# Side-chain changes in a minibinder against GrdX

The target was the GrdX protein from Eubacteriales, or possibly one domain of it: MEGKIIMVTNNPALKQSHYPDVEKIYIEEKGIQNVLCYVRDQIHKGHRLLTHPLSGSLKPNENPYKSILISKNCVQVDFAQLEIVENCIESARKFIEGKRLPDYGQKVMNDFMIVDKTIIESGLKK

The starting design was a 63-residue minibinder: QSLKERILEKLRKRPKYKDLAKALSGAKNMEEMVKAAIEYLEKNGTPDGPRAVQYLFTTLANQ

Structure prediction before any mutation:
Amino acid sequence: MEGKIIMVTNNPALKQSHYPDVEKIYIEEKGIQNVLCYVRDQIHKGHRLLTHPLSGSLKPNENPYKSILISKNCVQVDFAQLEIVENCIESARKFIEGKRLPDYGQKVMNDFMIVDKTIIESGLKK
Amino acid sequence: QSLKERILEKLRKRPKYKDLAKALSGAKNMEEMVKAAIEYLEKNGTPDGPRAVQYLFTTLANQ
Repeated sequence: MEGKIIMVTNNPALKQSHYPDVEKIYIEEKGIQNVLCYVRDQIHKGHRLLTHPLSGSLKPNENPYKSILISKNCVQVDFAQLEIVENCIESARKFIEGKRLPDYGQKVMNDFMIVDKTIIESGLKK
Repeated sequence: QSLKERILEKLRKRPKYKDLAKALSGAKNMEEMVKAAIEYLEKNGTPDGPRAVQYLFTTLANQ
């Protein structure tokens, strides 16, 4: 890990979390669109993706909780990473327009929070 | 039915995931199951375990 990290997350399980050398940006709205758009805007400023914004291409919004790591340090804008994030935003938009999320119930929603948290924590240990 | 139980049930139905399902059966909670899945997949040649687990678990949760 080189330099400090910014975690951009909408996951309530991470709202009160603290990690060494990690700045947290918490997004209040559920759904991945605002997280993705915030990250895209930071990449335009020279921040770099440290994790992939979507886990797959087909069902990006089925887990409403998303966390993404980006670099704290700004460098030259990486247009390949911008393209990745823009494609993720478009895929998420198409999915939201075409389907509504199931009513999972609180137990499953809590489990989705844990899945997202556990995965992003594994990225911090690099 | 919890997400953990749902995922295990779906994994057990697929022959290619039989060993993964066994590796995850001892997990006491969702956090342990995610960590075990990442470890299993990376040991078995998956280069980005966290991303693969996120995709797999999300996909299985909605079948």

The site combined a target helix, bearing Val108, Asp111, Phe112, Val115 and Thr118, with a loop-rich region that included Ser55, Asn63 and Lys66. The binder's first and third helices lay against the target helix, while its fourth also reached the loops. All structures and outcomes described here were computed, and none was measured.

## The target helix and the binder's outlying positions

The first candidate, L20M, gave a predicted gain. Neither leucine nor methionine at this position in the binder's second helix held a lasting contact with the target, so the contacts did not explain the result. Met20 was carried forward in the running best.

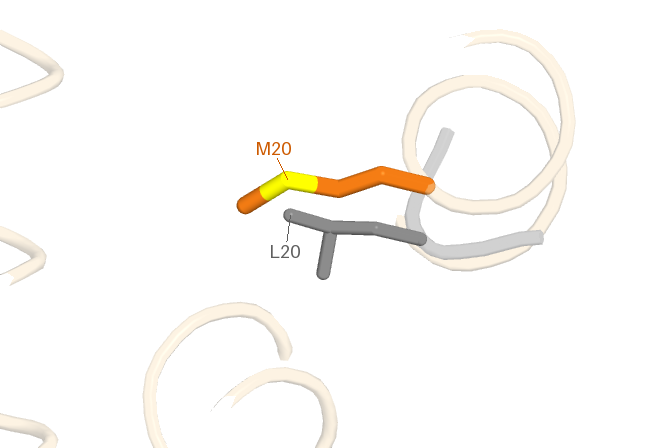
L20M, with the old side chain in gray and the new one in orange; target residues, blue in the close-ups, were too distant to appear here. These views use one predicted model apiece and draw its polar contacts as dashes; the description keeps to bonds found in a majority of the models.

With F57W, computed binding went down sharply. Phe57, in the binder's fourth helix, had only grazed target Val115, whereas tryptophan packed against it. The larger ring may have been hard to accommodate despite the closer contact.

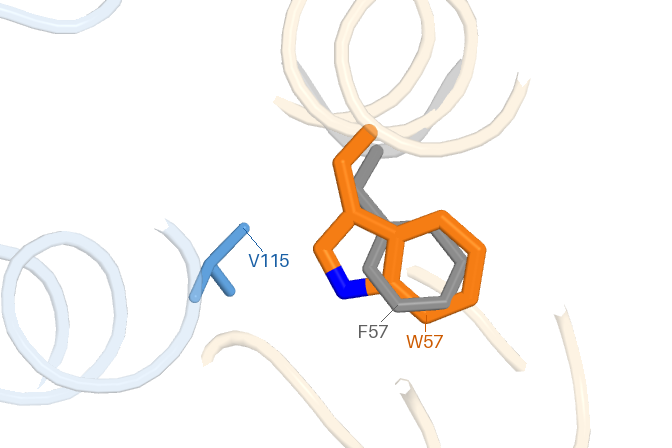
F57W beside target Val115.

K35S brought a large predicted loss. Lys35, in the binder's third helix, had rested on target Thr118, which serine hardly reached. Lysine's long hydrocarbon stem can act as a packing surface, and that was probably missed here.

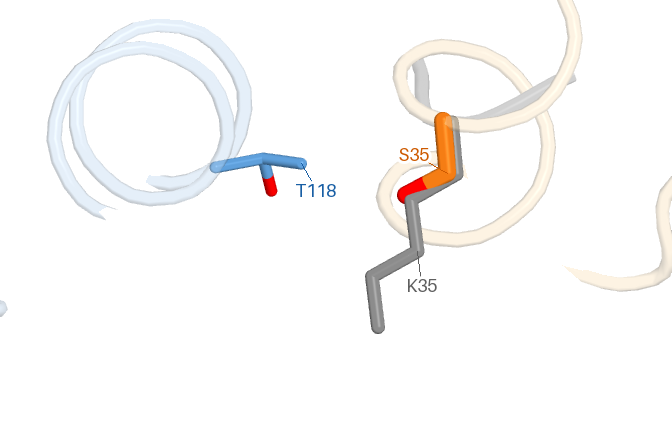
K35S beside target Thr118.

Computed binding went down with A61F. Near the end of the binder's fourth helix, Ala61 had touched target Phe112, and phenylalanine reached target Tyr104 and Val108 as well. However, binder Leu3 lost target Val108 and binder Thr58 lost target Asn63, suggesting that the ring displaced existing packing.

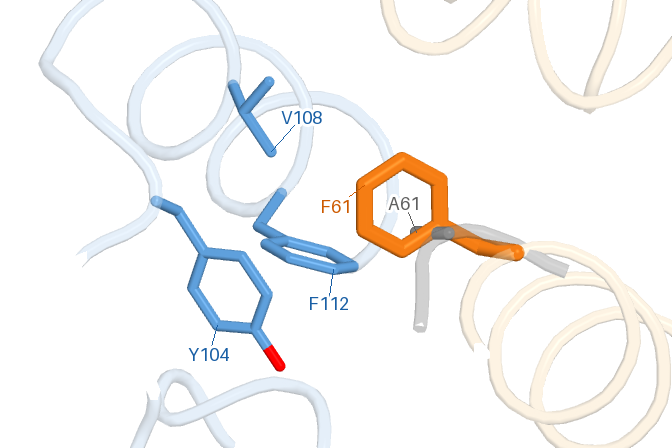
A61F with target Tyr104, Val108 and Phe112.

L3H produced a large predicted loss. Leu3, in the binder's first helix, had nestled against target Val108, Asp111 and Phe112, with its backbone hydrogen-bonded to Asp111. Histidine still bonded to Asp111 and touched Phe112, but gave up Val108. A polar ring seemed a poor match for this largely hydrophobic patch.

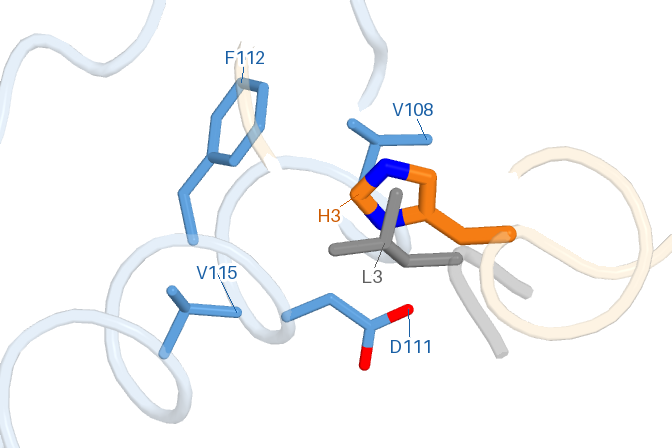
L3H with target Val108, Asp111, Phe112 and Val115.

The next candidate, L3I, also sent computed binding far down. Isoleucine kept target Val108 and Asp111 but lost Phe112 and the backbone hydrogen bond. It is about as hydrophobic as leucine but branches closer to the backbone, so shape probably mattered.

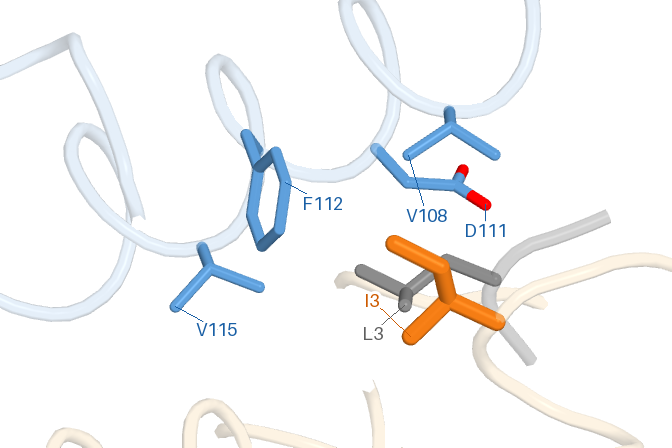
L3I facing target Val108, Asp111, Phe112 and Val115.

R14M led to a predicted loss. This binder loop position had no stable contact with the target before or after. Binder Leu3 slipped off target Val108, but the contacts offered no direct explanation.

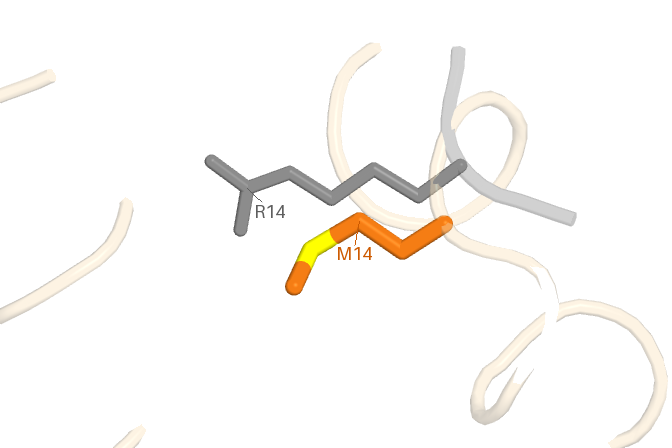
R14M, with no target residue near enough to show.

For L3F/Y55V, computed binding fell steeply. Binder Phe3 kept the backbone bond to target Asp111 and the contact with Phe112, but traded Val108 for Val115. In the binder's fourth helix, Val55 touched target Ser55 without reaching Ser57 as tyrosine had. The loss could not be assigned to either change alone.

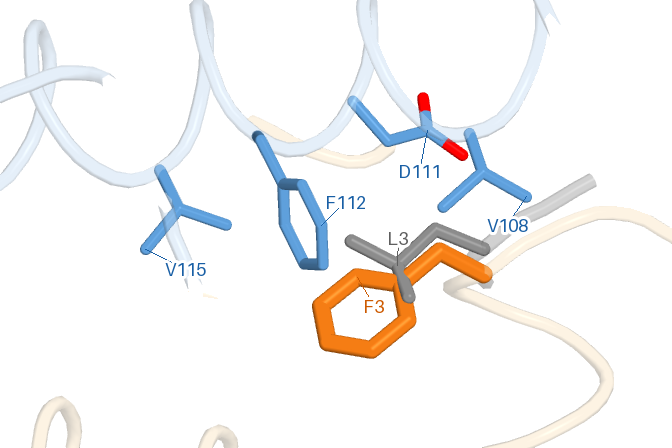
The L3F change with target Val108, Asp111, Phe112 and Val115.

E31W resulted in a large predicted loss. Glu31, in the binder's third helix, had sat near target Glu121, a pairing of negative charges that would ordinarily repel. Tryptophan removed the charge but could not be placed reliably, leaving the structural cause uncertain.

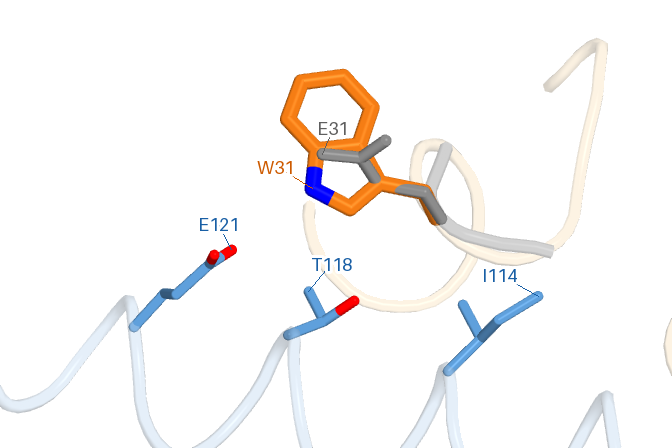
E31W with target Ile114, Thr118 and Glu121.

With E31G, computed binding again dropped a long way. Glycine also removed the charge, and only brushed target Ile114 and Thr118. Glutamate suits an exposed helix better than flexible glycine or bulky, hydrophobic tryptophan, which may have outweighed any repulsion.

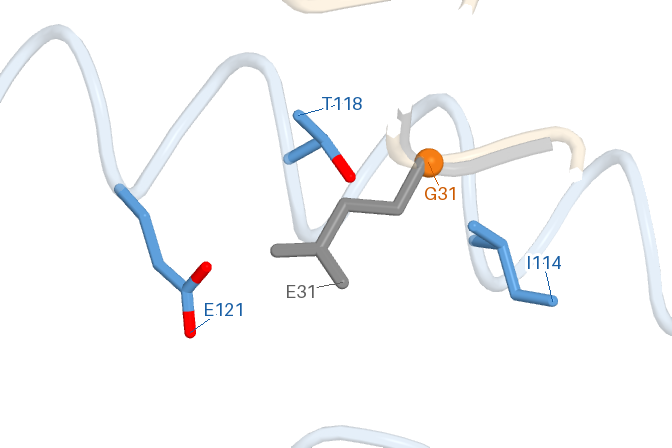
E31G with target Ile114, Thr118 and Glu121.

L3R gave a predicted loss. Arginine lay against target Asp111 without forming a salt bridge, and leucine's backbone bond and packing with target Val108 and Phe112 disappeared. New contacts from binder Ile38 to target Ile119 and binder Phe57 to target Val115 may explain why the loss was milder than with histidine or isoleucine.

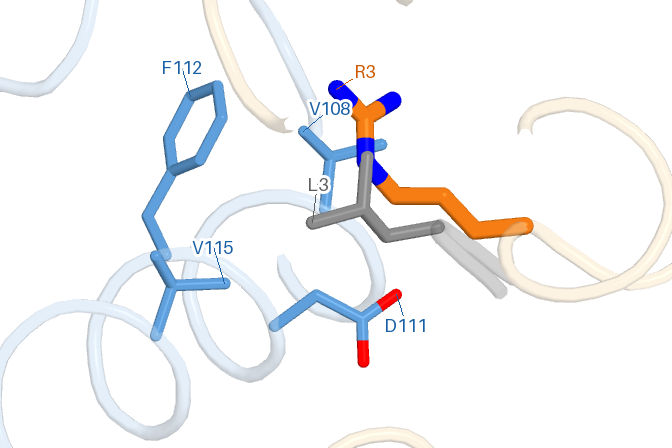
L3R alongside target Val108, Asp111, Phe112 and Val115.

## The target loops around Lys66

Computed binding went up with Q54R. In the running best, Gln54 of the binder's fourth helix had hydrogen-bonded to target Ser55 and Lys66 and touched Ile119. Arginine instead bonded to the backbone of target Pro60, Asn63 and Tyr65, and formed a salt bridge with target Asp116.

Arginine's broad tip can donate hydrogen bonds to several of the carbonyl oxygens that a loop leaves exposed. That probably outweighed its closeness to the positive target Lys66 and binder Leu3's loss of target Val108. Arg54 joined Met20 in the running best.

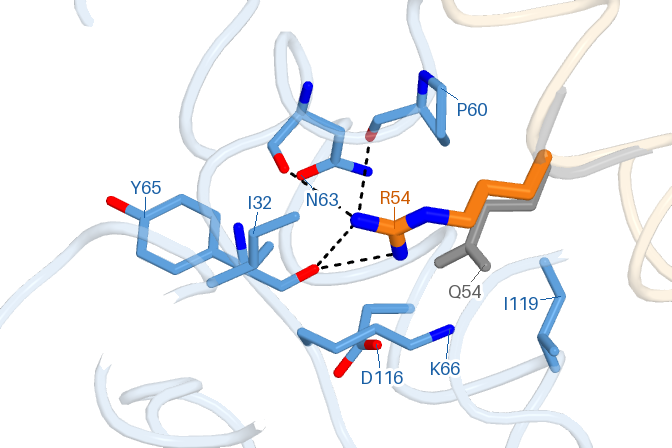
Q54R amid target residues including Pro60, Asn63, Tyr65, Lys66 and Asp116.

Y17N/R51E yielded a predicted gain. Position 17, in the binder's second helix, made no persistent target contact in either form. In the fourth helix, Arg51 had leaned on target His52 and Ser55. Glu51 packed against target Leu54 and Ser55, hydrogen-bonded to the Ser55 backbone and formed a salt bridge with target Lys66. Binder Leu3 also regained target Val108.

A negative charge plausibly suited a region where binder Arg54 now lay close to target Lys66, although neither change was tested alone. Both were carried forward.

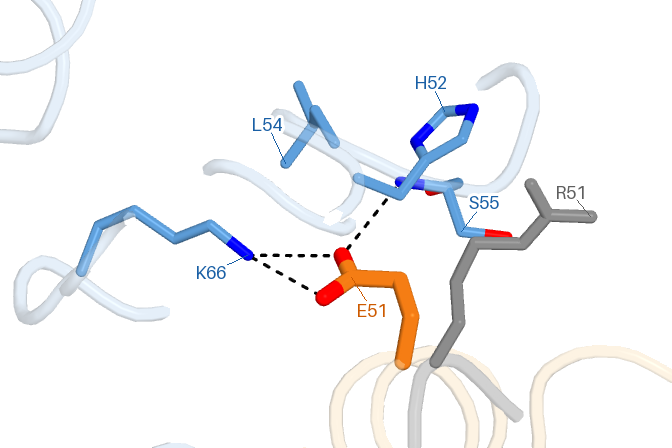
The R51E change with target His52, Leu54, Ser55 and Lys66.

## The rim of the interface

K4R left computed binding about level. Lysine and arginine at this position in the binder's first helix both merely skimmed target Asp111, so the swap preserved the charge and added no firm contact. The running best kept Lys4.

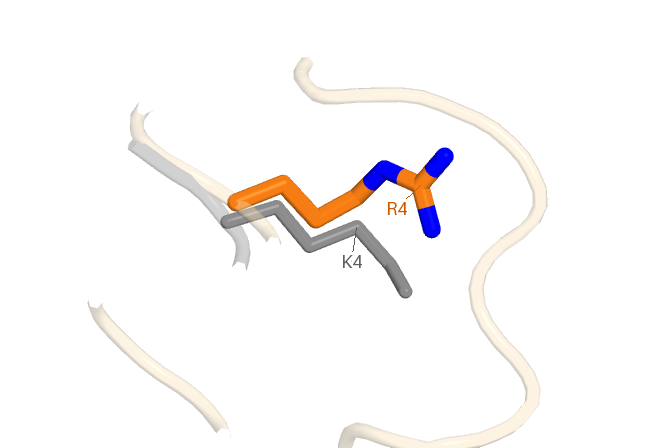
K4R, with no target residue within drawing range.

G49A made little predicted difference. Alanine generally favors a helix more than glycine does, but neither engaged the target from this spot in the binder's fourth helix. Neighboring Pro50 lost its contact with target Ile119, and the change was not kept.

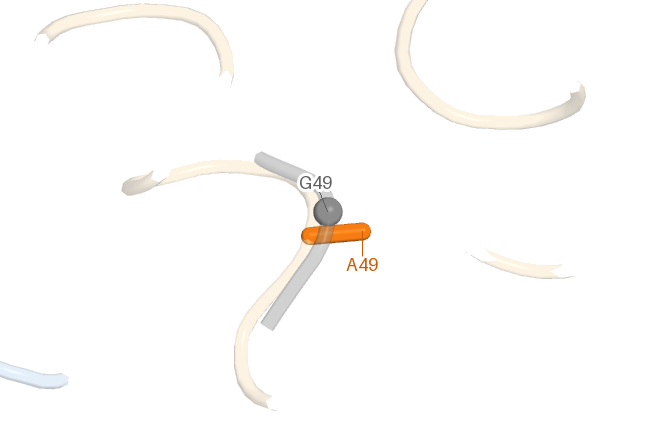
G49A, with no target residue close enough to appear.

## The patch around target Thr118

K35P lowered computed binding. Proline preserved the packing with target Thr118, which may be why its loss was smaller than serine's. However, proline lacks the backbone hydrogen that a helix uses for bonding. Binder Glu31 shifted from target Thr118 to Ile114, consistent with a distorted third helix.

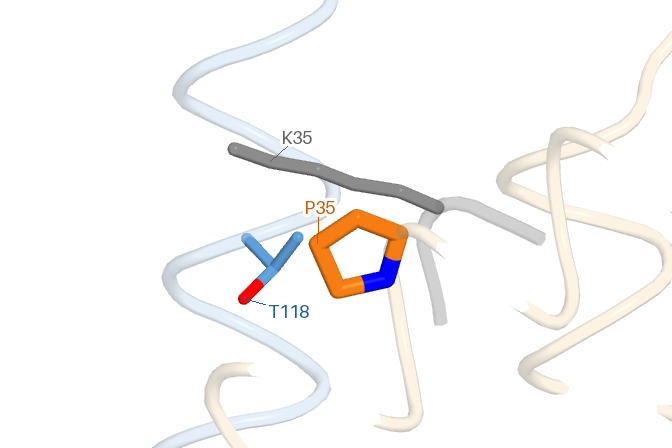
K35P beside target Thr118.

V34G caused a large predicted loss. Val34, in the binder's third helix, had covered target Val115 and Thr118, while glycine made only glancing contact with Thr118. Removing the side chain probably left a gap in the hydrophobic interface and loosened the helix.

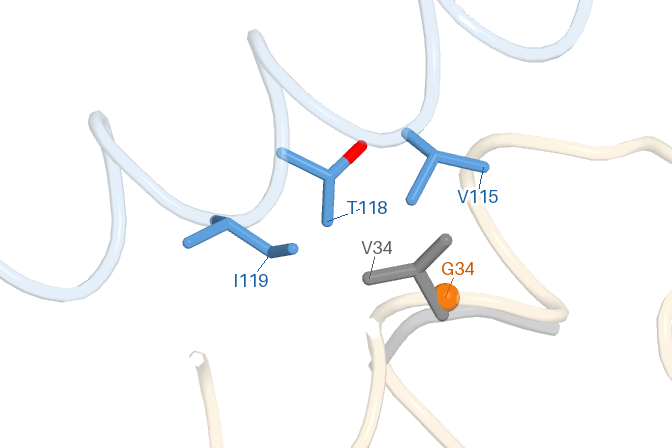
V34G with target Val115, Thr118 and Ile119.

## The whole interface

The best design overall carried Y17N/L20M/R51E/Q54R and showed a large predicted gain over the start, with a confidently modelled interface. Its sequence was: QSLKERILEKLRKRPKNKDMAKALSGAKNMEEMVKAAIEYLEKNGTPDGPEAVRYLFTTLANQ

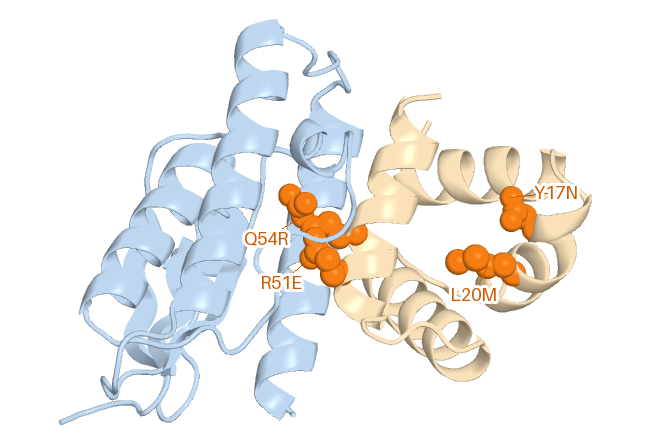
The final complex, with the target in pale blue, the binder in pale orange and the side chains that differ from the start as orange spheres.

Along the target helix, the predictions favored keeping the original fit. Binder position 3 did best as leucine, the only residue tried there that reached both target Val108 and Phe112. Binder Val34 supplied hydrophobic cover for target Val115 and Thr118, and Lys35 added a long side chain against that threonine. Binder Glu31 outperformed both replacements despite the like charge nearby.

At the target loops, the predictions favored complementary polar groups. Binder Arg54 offered hydrogen bonds to the loop backbone, which persisted in the final design although its salt bridge to target Asp116 did not. Binder Glu51, tested only together with Asn17, offered a negative partner for target Lys66. Away from the interface, binder Met20 was favored for no evident reason.

The predictions argued against larger rings at binder positions 57 and 61, and against the glycine, serine, proline and tryptophan changes tried in the third helix. Neither an added contact nor the removal of an apparent repulsion was enough by itself to ensure a predicted gain.